A minibinder against an actinomycete STAS domain-containing protein

The starting design is a helical minibinder of 64 residues, modelled against a STAS domain-containing protein from Actinomycetes.

Target: MDLSISRKDVLDGTTVVSARGEVDMYTAPMLRDALNEAIDSGARRLVLDLGGVPFMDSVGLGVLVGRHKQLETVGGGLQLVAVSEPLMRVMRITGLKTVFVFHSTVDEALARLTAPQLDGAVSGAAG

Starting design: MESEKERMLLALEIVDLLIKEGLLNKEQLEEVLKEPQKEFGGNPEFKEIRRRYEEMIEEFEKRQ

Backbone model:
Amino acid sequence: MDLSISRKDVLDGTTVVSARGEVDMYTAPMLRDALNEAIDSGARRLVLDLGGVPFMDSVGLGVLVGRHKQLETVGGGLQLVAVSEPLMRVMRITGLKTVFVFHSTVDEALARLTAPQLDGAVSGAAG
Amino acid sequence: MESEKERMLLALEIVDLLIKEGLLNKEQLEEVLKEPQKEFGGNPEFKEIRRRYEEMIEEFEKRQ
């Protein structure tokens, strides 16, 4: 049980999930269950902070793929934060770089989702 | 100690998963397959792995 997960719900159906530890066949169910719980609670956009995750095996990557596919069916998606250099190399050669959106920090991911205007979103934001 | 061969096989496994889950269209598949060629194209063992990718492309096209 070398994986710890925390969760923070934010506005607009966005949930931040943070993981620390290894994600492999033994711990991947914990990550899957945490992401499923967020989705069941109404999250459509998940921000997954992987800054505490040094590497994933194929089982862990499969959890990410499955949750992303699930979220796409409702117009949402999975965004990844703080992916380590070794894991990013894996993302490139596996094609996951084309599937996921990546950010350096949680704040950057949330800034994209919460426009500077607090009154709501409009297409063609005013300056 | 991650060998280049281990990375090639992982890439093959995950691309296969992406195809099975329907997360790639034909154009994305072609782009995704360019990255292993760039990374491993000078490795003689990649020739055999490339044939496996070609089989995946054929299976993908049959499902279209």

The binder's first helix lays Leu10, Ala11, Ile14, Val15, Leu17 and Leu18 across a largely nonpolar target surface that includes Leu61, Val65, Ile93, Thr94, Leu96 and Val99. Its Glu21 forms a salt bridge with target Lys69, while its second helix lies along the target stretch from Arg92 to Thr98. All structures and effects on binding described here are a model's estimates, and none has been measured. Mutations are always in the binder, and each candidate is compared with the baseline, the best design up to that point.

1. L10M replaces a leucine in the first helix that rests on target Ser58. Predicted affinity is lower. The methionine also reaches target Asp57, Leu61 and Val90, and binder Tyr53 gains a hydrogen bond to the backbone of target Ile93, while binder Glu39 loses touch with that residue. The wider contacts do not explain the decline, and the baseline stays.

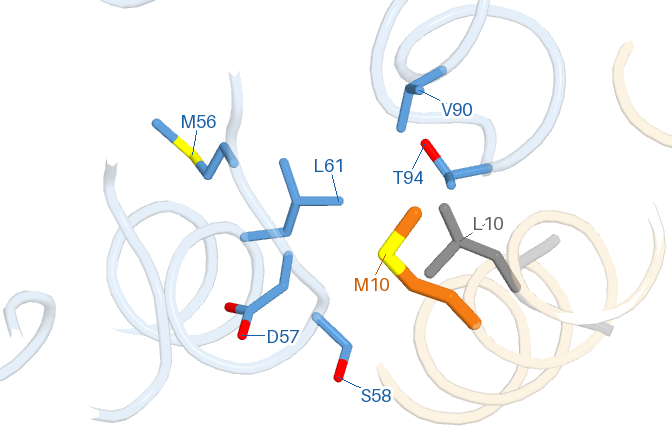
L10M near target Asp57, Ser58, Leu61 and Val90, with the old side chain gray, the new one orange and target residues blue. Dashes in these pictures mark polar contacts in a single prediction; only those that persist from model to model count as bonds in the text.

2. E39Q removes the charge from a second-helix glutamate that lies against target Ile93. The candidate is far inferior by the score, and no reliable binding arrangement emerges. Glutamine is almost the same size, so the lost charge may matter, perhaps through attraction to nearby target Arg89, although the starting design shows no such salt bridge.

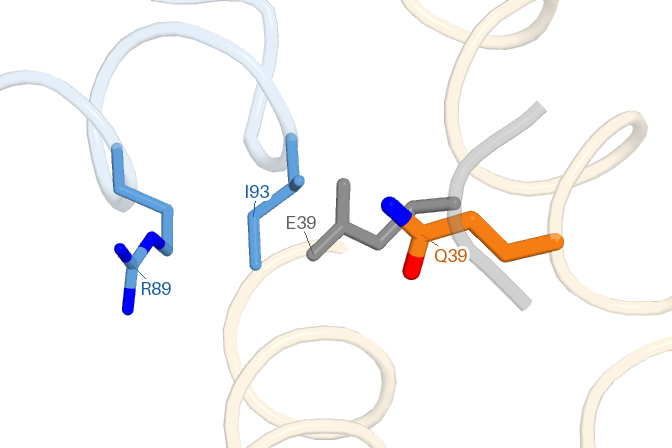
E39Q laid onto the earlier design's pose, with target Arg89 and Ile93.

3. L18M alters a first-helix leucine nestled among target Val65, Gly95, Leu96 and Val99. The mutation is predicted to destabilize the complex greatly, and the model cannot place the binder with confidence. Methionine is also hydrophobic, which suggests that this site favors the branched shape of leucine over a longer, more flexible chain.

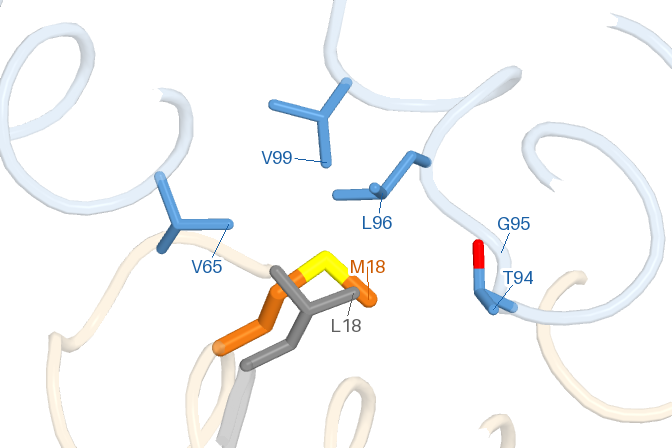
L18M with target Val65, Gly95, Leu96 and Val99.

4. L17D puts an acid in place of the neighboring leucine, which covers target Val65. Predicted affinity is much lower, with no dependable model of the complex. A short, charged side chain is probably a poor cover for a valine, and aspartate also tends to weaken helices.

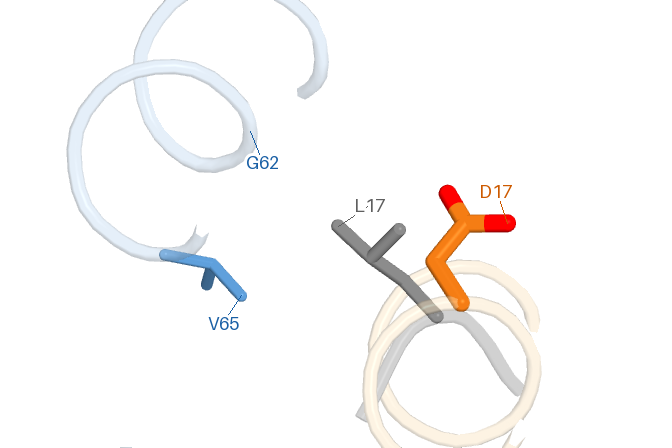
L17D superimposed on the earlier design's pose, beside target Gly62 and Val65.

5. L18S substitutes a small polar residue for the leucine that meets target Val65, Gly95, Leu96 and Val99. By the score this is far inferior, and the binder's position becomes uncertain. Serine would presumably leave the hydrophobic site unfilled and bring a hydroxyl to a surface with little to offer it.

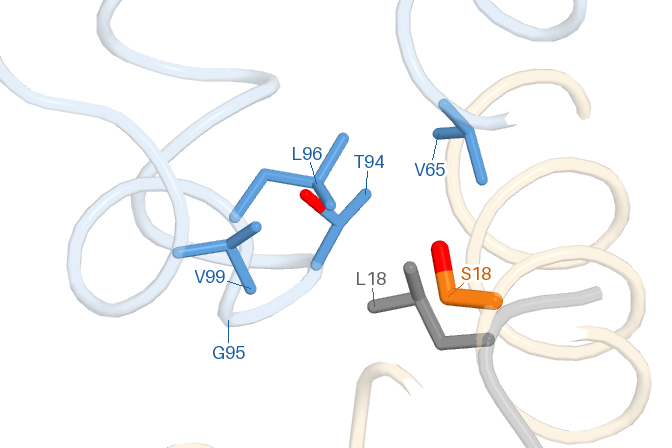
L18S beside target Val65, Leu96 and Val99.

6. L18A/K47P trims the same leucine from its site around target Val65 and Leu96, and changes a third-helix lysine that has no lasting contact with the target. The pair is predicted to destabilize the complex. Neither new residue holds a contact, though binder Leu23 now touches target Val99. Lost packing is a plausible cause, but proline may also disturb the third helix, and the effects cannot be separated.

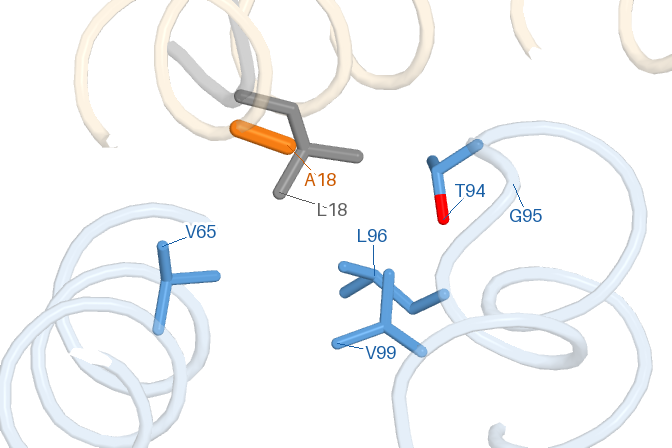
L18A with target Val65, Gly95, Leu96 and Val99.

7. L23E changes a leucine in the loop after the first helix, where it leans on target Lys69. The candidate proves far inferior by the score and yields no trustworthy pose. Although glutamate could in principle pair with lysine, the position seems to need nonpolar bulk, whether for the target or for the binder's own fold. The starting design remains the baseline.

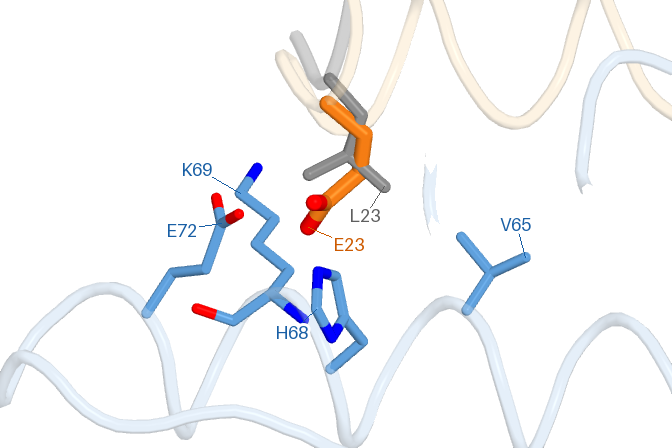
L23E laid onto the earlier design's pose, near target Val65, His68, Lys69 and Glu72.

8. V15S exchanges a first-helix valine, in contact with target Thr94, for serine. Predicted affinity is higher, and this becomes the baseline. The serine only grazes Thr94, but contacts shift around it. Binder Met8, Leu10 and Glu13 gain target Ile93, Asp57 and Ser58, respectively, while binder Ala11 loses Thr94 and Leu18 loses Gly95 and Val99. The smaller side chain may let the helix settle differently.

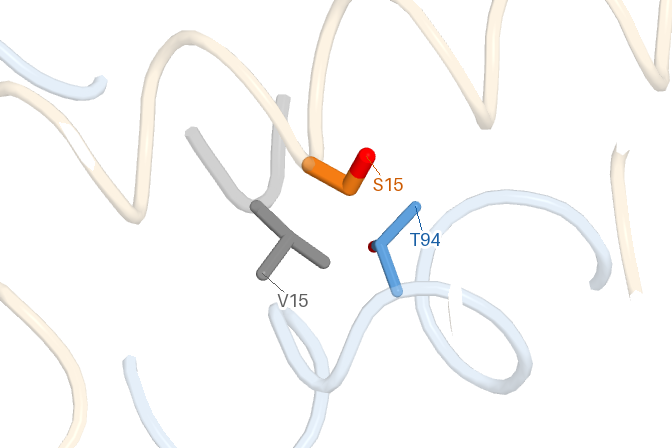
V15S beside target Thr94.

9. L10M is now made alongside Ser15, where the leucine touches target Asp57, Ser58, Leu61 and Val90. It is predicted to destabilize the complex markedly. Methionine keeps the same partners. Elsewhere, binder Ser15 gains a hydrogen bond to the backbone of target Thr94, while binder Met8 and Glu13 lose their new contacts. These mixed changes offer no clear reason for so large a drop.

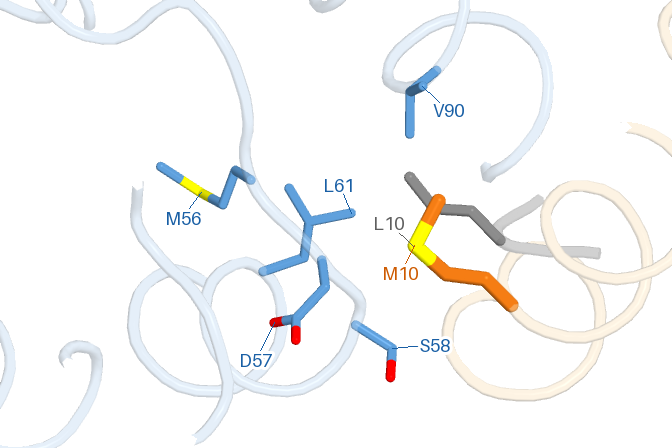
L10M with target Asp57, Ser58, Leu61 and Val90.

10. P36N replaces a second-helix proline that makes no sustained contact with the target. The result is far superior by the score and is carried forward. Asn36 hydrogen-bonds to the backbone of target Ile93, and binder Ser15 to that of Thr94. Binder Ala11 and Leu18 regain target Thr94 and Gly95, while Leu10 gives up Asp57 and Val90. The amide probably satisfies a backbone carbonyl near the end of a target helix, and removing proline may also relax the binder's helix.

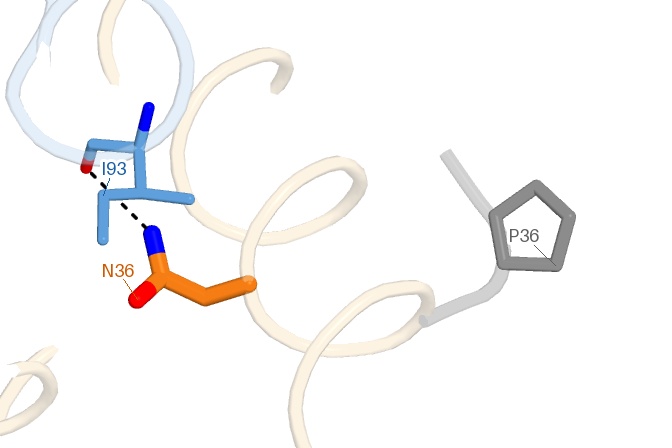
P36N beside target Ile93, with the old binder laid onto the new pose.

11. L10Q introduces a polar amide where leucine now contacts target Ser58 and Leu61. Predicted affinity is essentially unchanged, and the baseline stays. Glutamine keeps only the Leu61 contact, suggesting that this position need not be strictly hydrophobic in the present design.

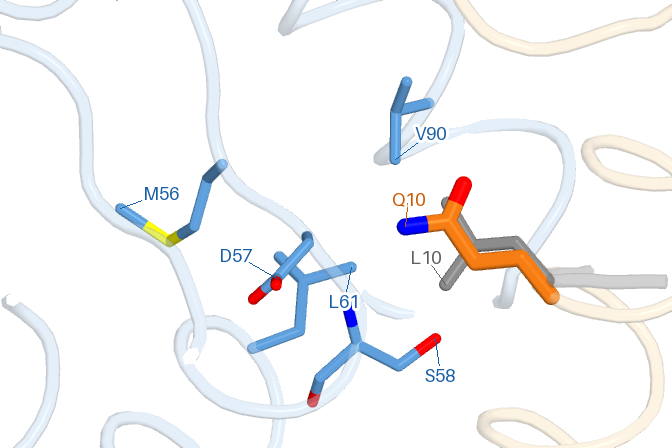
L10Q near target Ser58 and Leu61.

12. L23Y enlarges the loop leucine, which in this baseline sits against target Val99. The score is about level, so the mutation is not kept. Tyrosine retains Val99, reaches target His68 and hydrogen-bonds to Glu72. Binder Glu21 trades its backbone hydrogen bond with target Lys69 for a salt bridge. The ring may supply the nonpolar bulk that glutamate lacks, but its extra contacts bring no net gain.

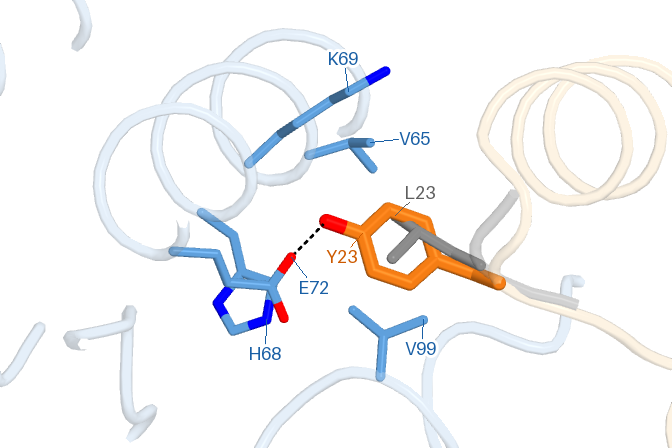
L23Y with target His68, Glu72 and Val99.

13. M1S/E4P changes the binder's first residue and a glutamate early in its first helix, neither of which steadily touches the target. Together they are predicted to stabilize the complex, and both enter the baseline. The new residues make no lasting contacts either, so the interface does not explain the gain. Proline often suits the first turn of a helix, but neither mutation can be credited alone.

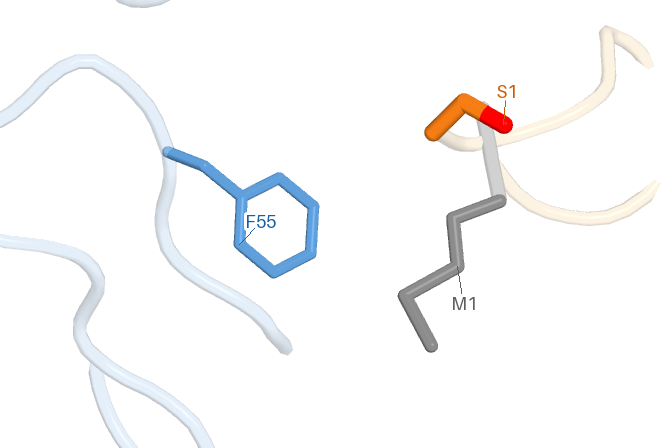
M1S near target Phe55.

14. L10Y/V32I enlarges both the leucine on target Ser58 and Leu61 and a second-helix valine on target Thr94. Predicted affinity is much lower. Tyr10 touches target Asp57 and Ser58 but not Leu61, and Ile32 meets Gly95 instead of Thr94. Added bulk at either position could spoil the fit, and this candidate does not reveal which is responsible.

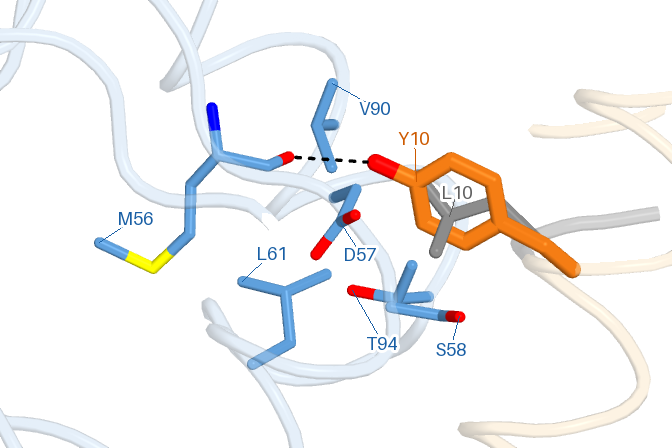
L10Y with target Asp57, Ser58 and Leu61.

15. N36E replaces the asparagine that both rests on target Ile93 and hydrogen-bonds to its backbone. A large destabilization of the complex is predicted. Glutamate still touches Ile93, but the hydrogen bond is gone. Binder Glu2 and Leu23 also lose target Phe55 and Val99, though Glu21 gains a salt bridge with Lys69. A carboxylate cannot donate a hydrogen bond to a carbonyl, which supports the idea that the amide itself matters here.

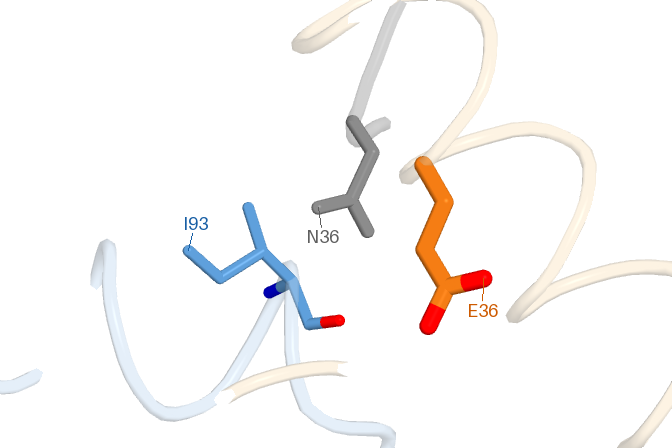
N36E beside target Ile93.

16. E2P alters a glutamate in the binder's N-terminal loop that lies on target Phe55. Candidate and baseline are comparable by the score, and glutamate stays. Proline touches Phe55 as well, so this peripheral contact apparently needs no charge.

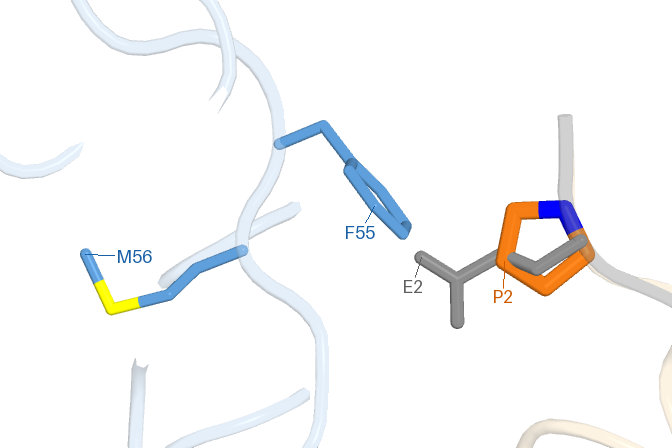
E2P near target Phe55 and Met56.

17. L10M is made in the current baseline, where leucine contacts target Ser58 and Leu61. This time predicted affinity holds about steady, and leucine is retained. Methionine keeps Ser58 and exchanges Leu61 for Val90. Its effect seems to depend on the rest of the binder, yet it improves none of the backgrounds tried.

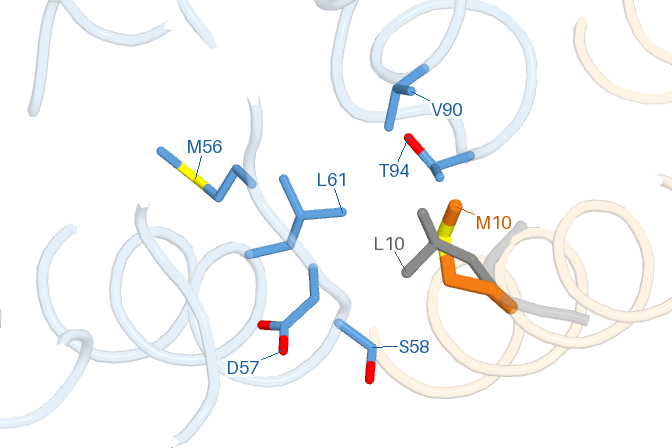
L10M with target Ser58, Leu61 and Val90.

18. A11S/L18T places hydroxyl groups at two first-helix positions: the alanine on target Ile93 and Thr94, and the leucine among Val65, Gly95, Leu96 and Val99. The candidate is inferior by the score. Ser11 hydrogen-bonds to the backbone of Ile93, and binder Gln28 to target Thr98, but Thr18 only brushes its hydrophobic neighbors and binder Asn36 no longer packs against Ile93. Poorer filling at position 18 would fit the other substitutions there, although Ser11 may share the cost.

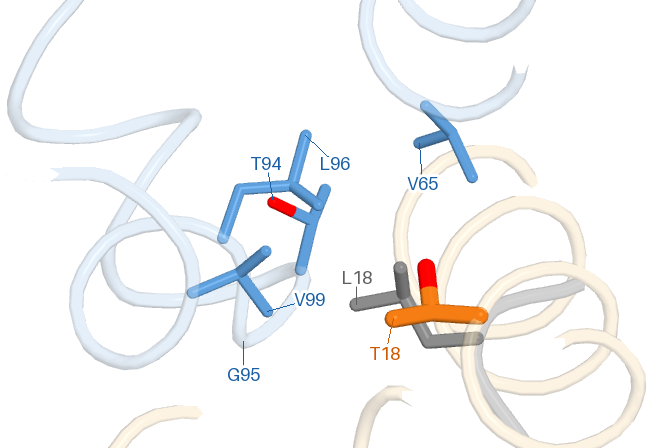
L18T with target Val65, Leu96 and Val99.

The best design overall is the baseline from candidate 13, carrying M1S/E4P/V15S/P36N. It is far superior to the start by the score, and its interface is modelled with confidence.

Final design: SESPKERMLLALEISDLLIKEGLLNKEQLEEVLKENQKEFGGNPEFKEIRRRYEEMIEEFEKRQ

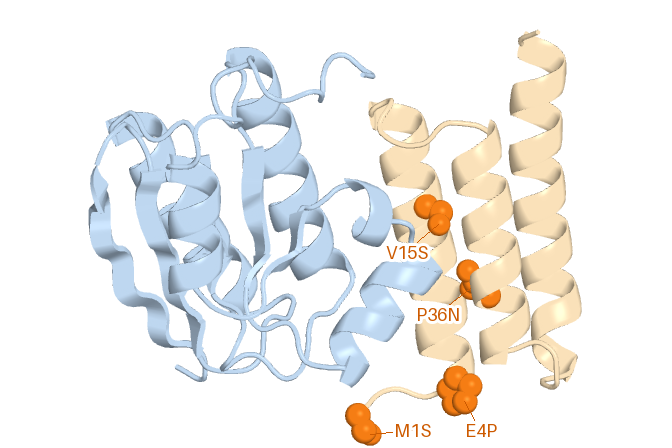
The whole final complex, with the target pale blue, the binder pale orange and side chains that differ from the start as orange spheres.

For this target, the predictions favor a hydrophobic helix face with short polar side chains beside it. Binder Leu18 fills the site formed by target Val65, Gly95, Leu96 and Val99, and every candidate that replaces it fares worse. Leu17 covers target Val65, while Ala11 and Ile14, neither varied alone, extend the face toward Ile93, Thr94 and Leu61. On the polar side, the predictions favor serine over valine at position 15 and a hydrogen-bond donor at position 36, where Ser15 and Asn36 engage the backbone of target Thr94 and Ile93.

Binder position 23 appears to need nonpolar bulk, from leucine or tyrosine, and position 39 favors glutamate over glutamine. Positions 2 and 10 are more tolerant once Asn36 is present, though nothing tried there brings a gain, and Ser1 with Pro4 is favored as a pair. The predictions argue against acids at positions 17, 23 and 36, against enlarging positions 10 and 32 together, and against treating additional contacts as sufficient evidence of a better design.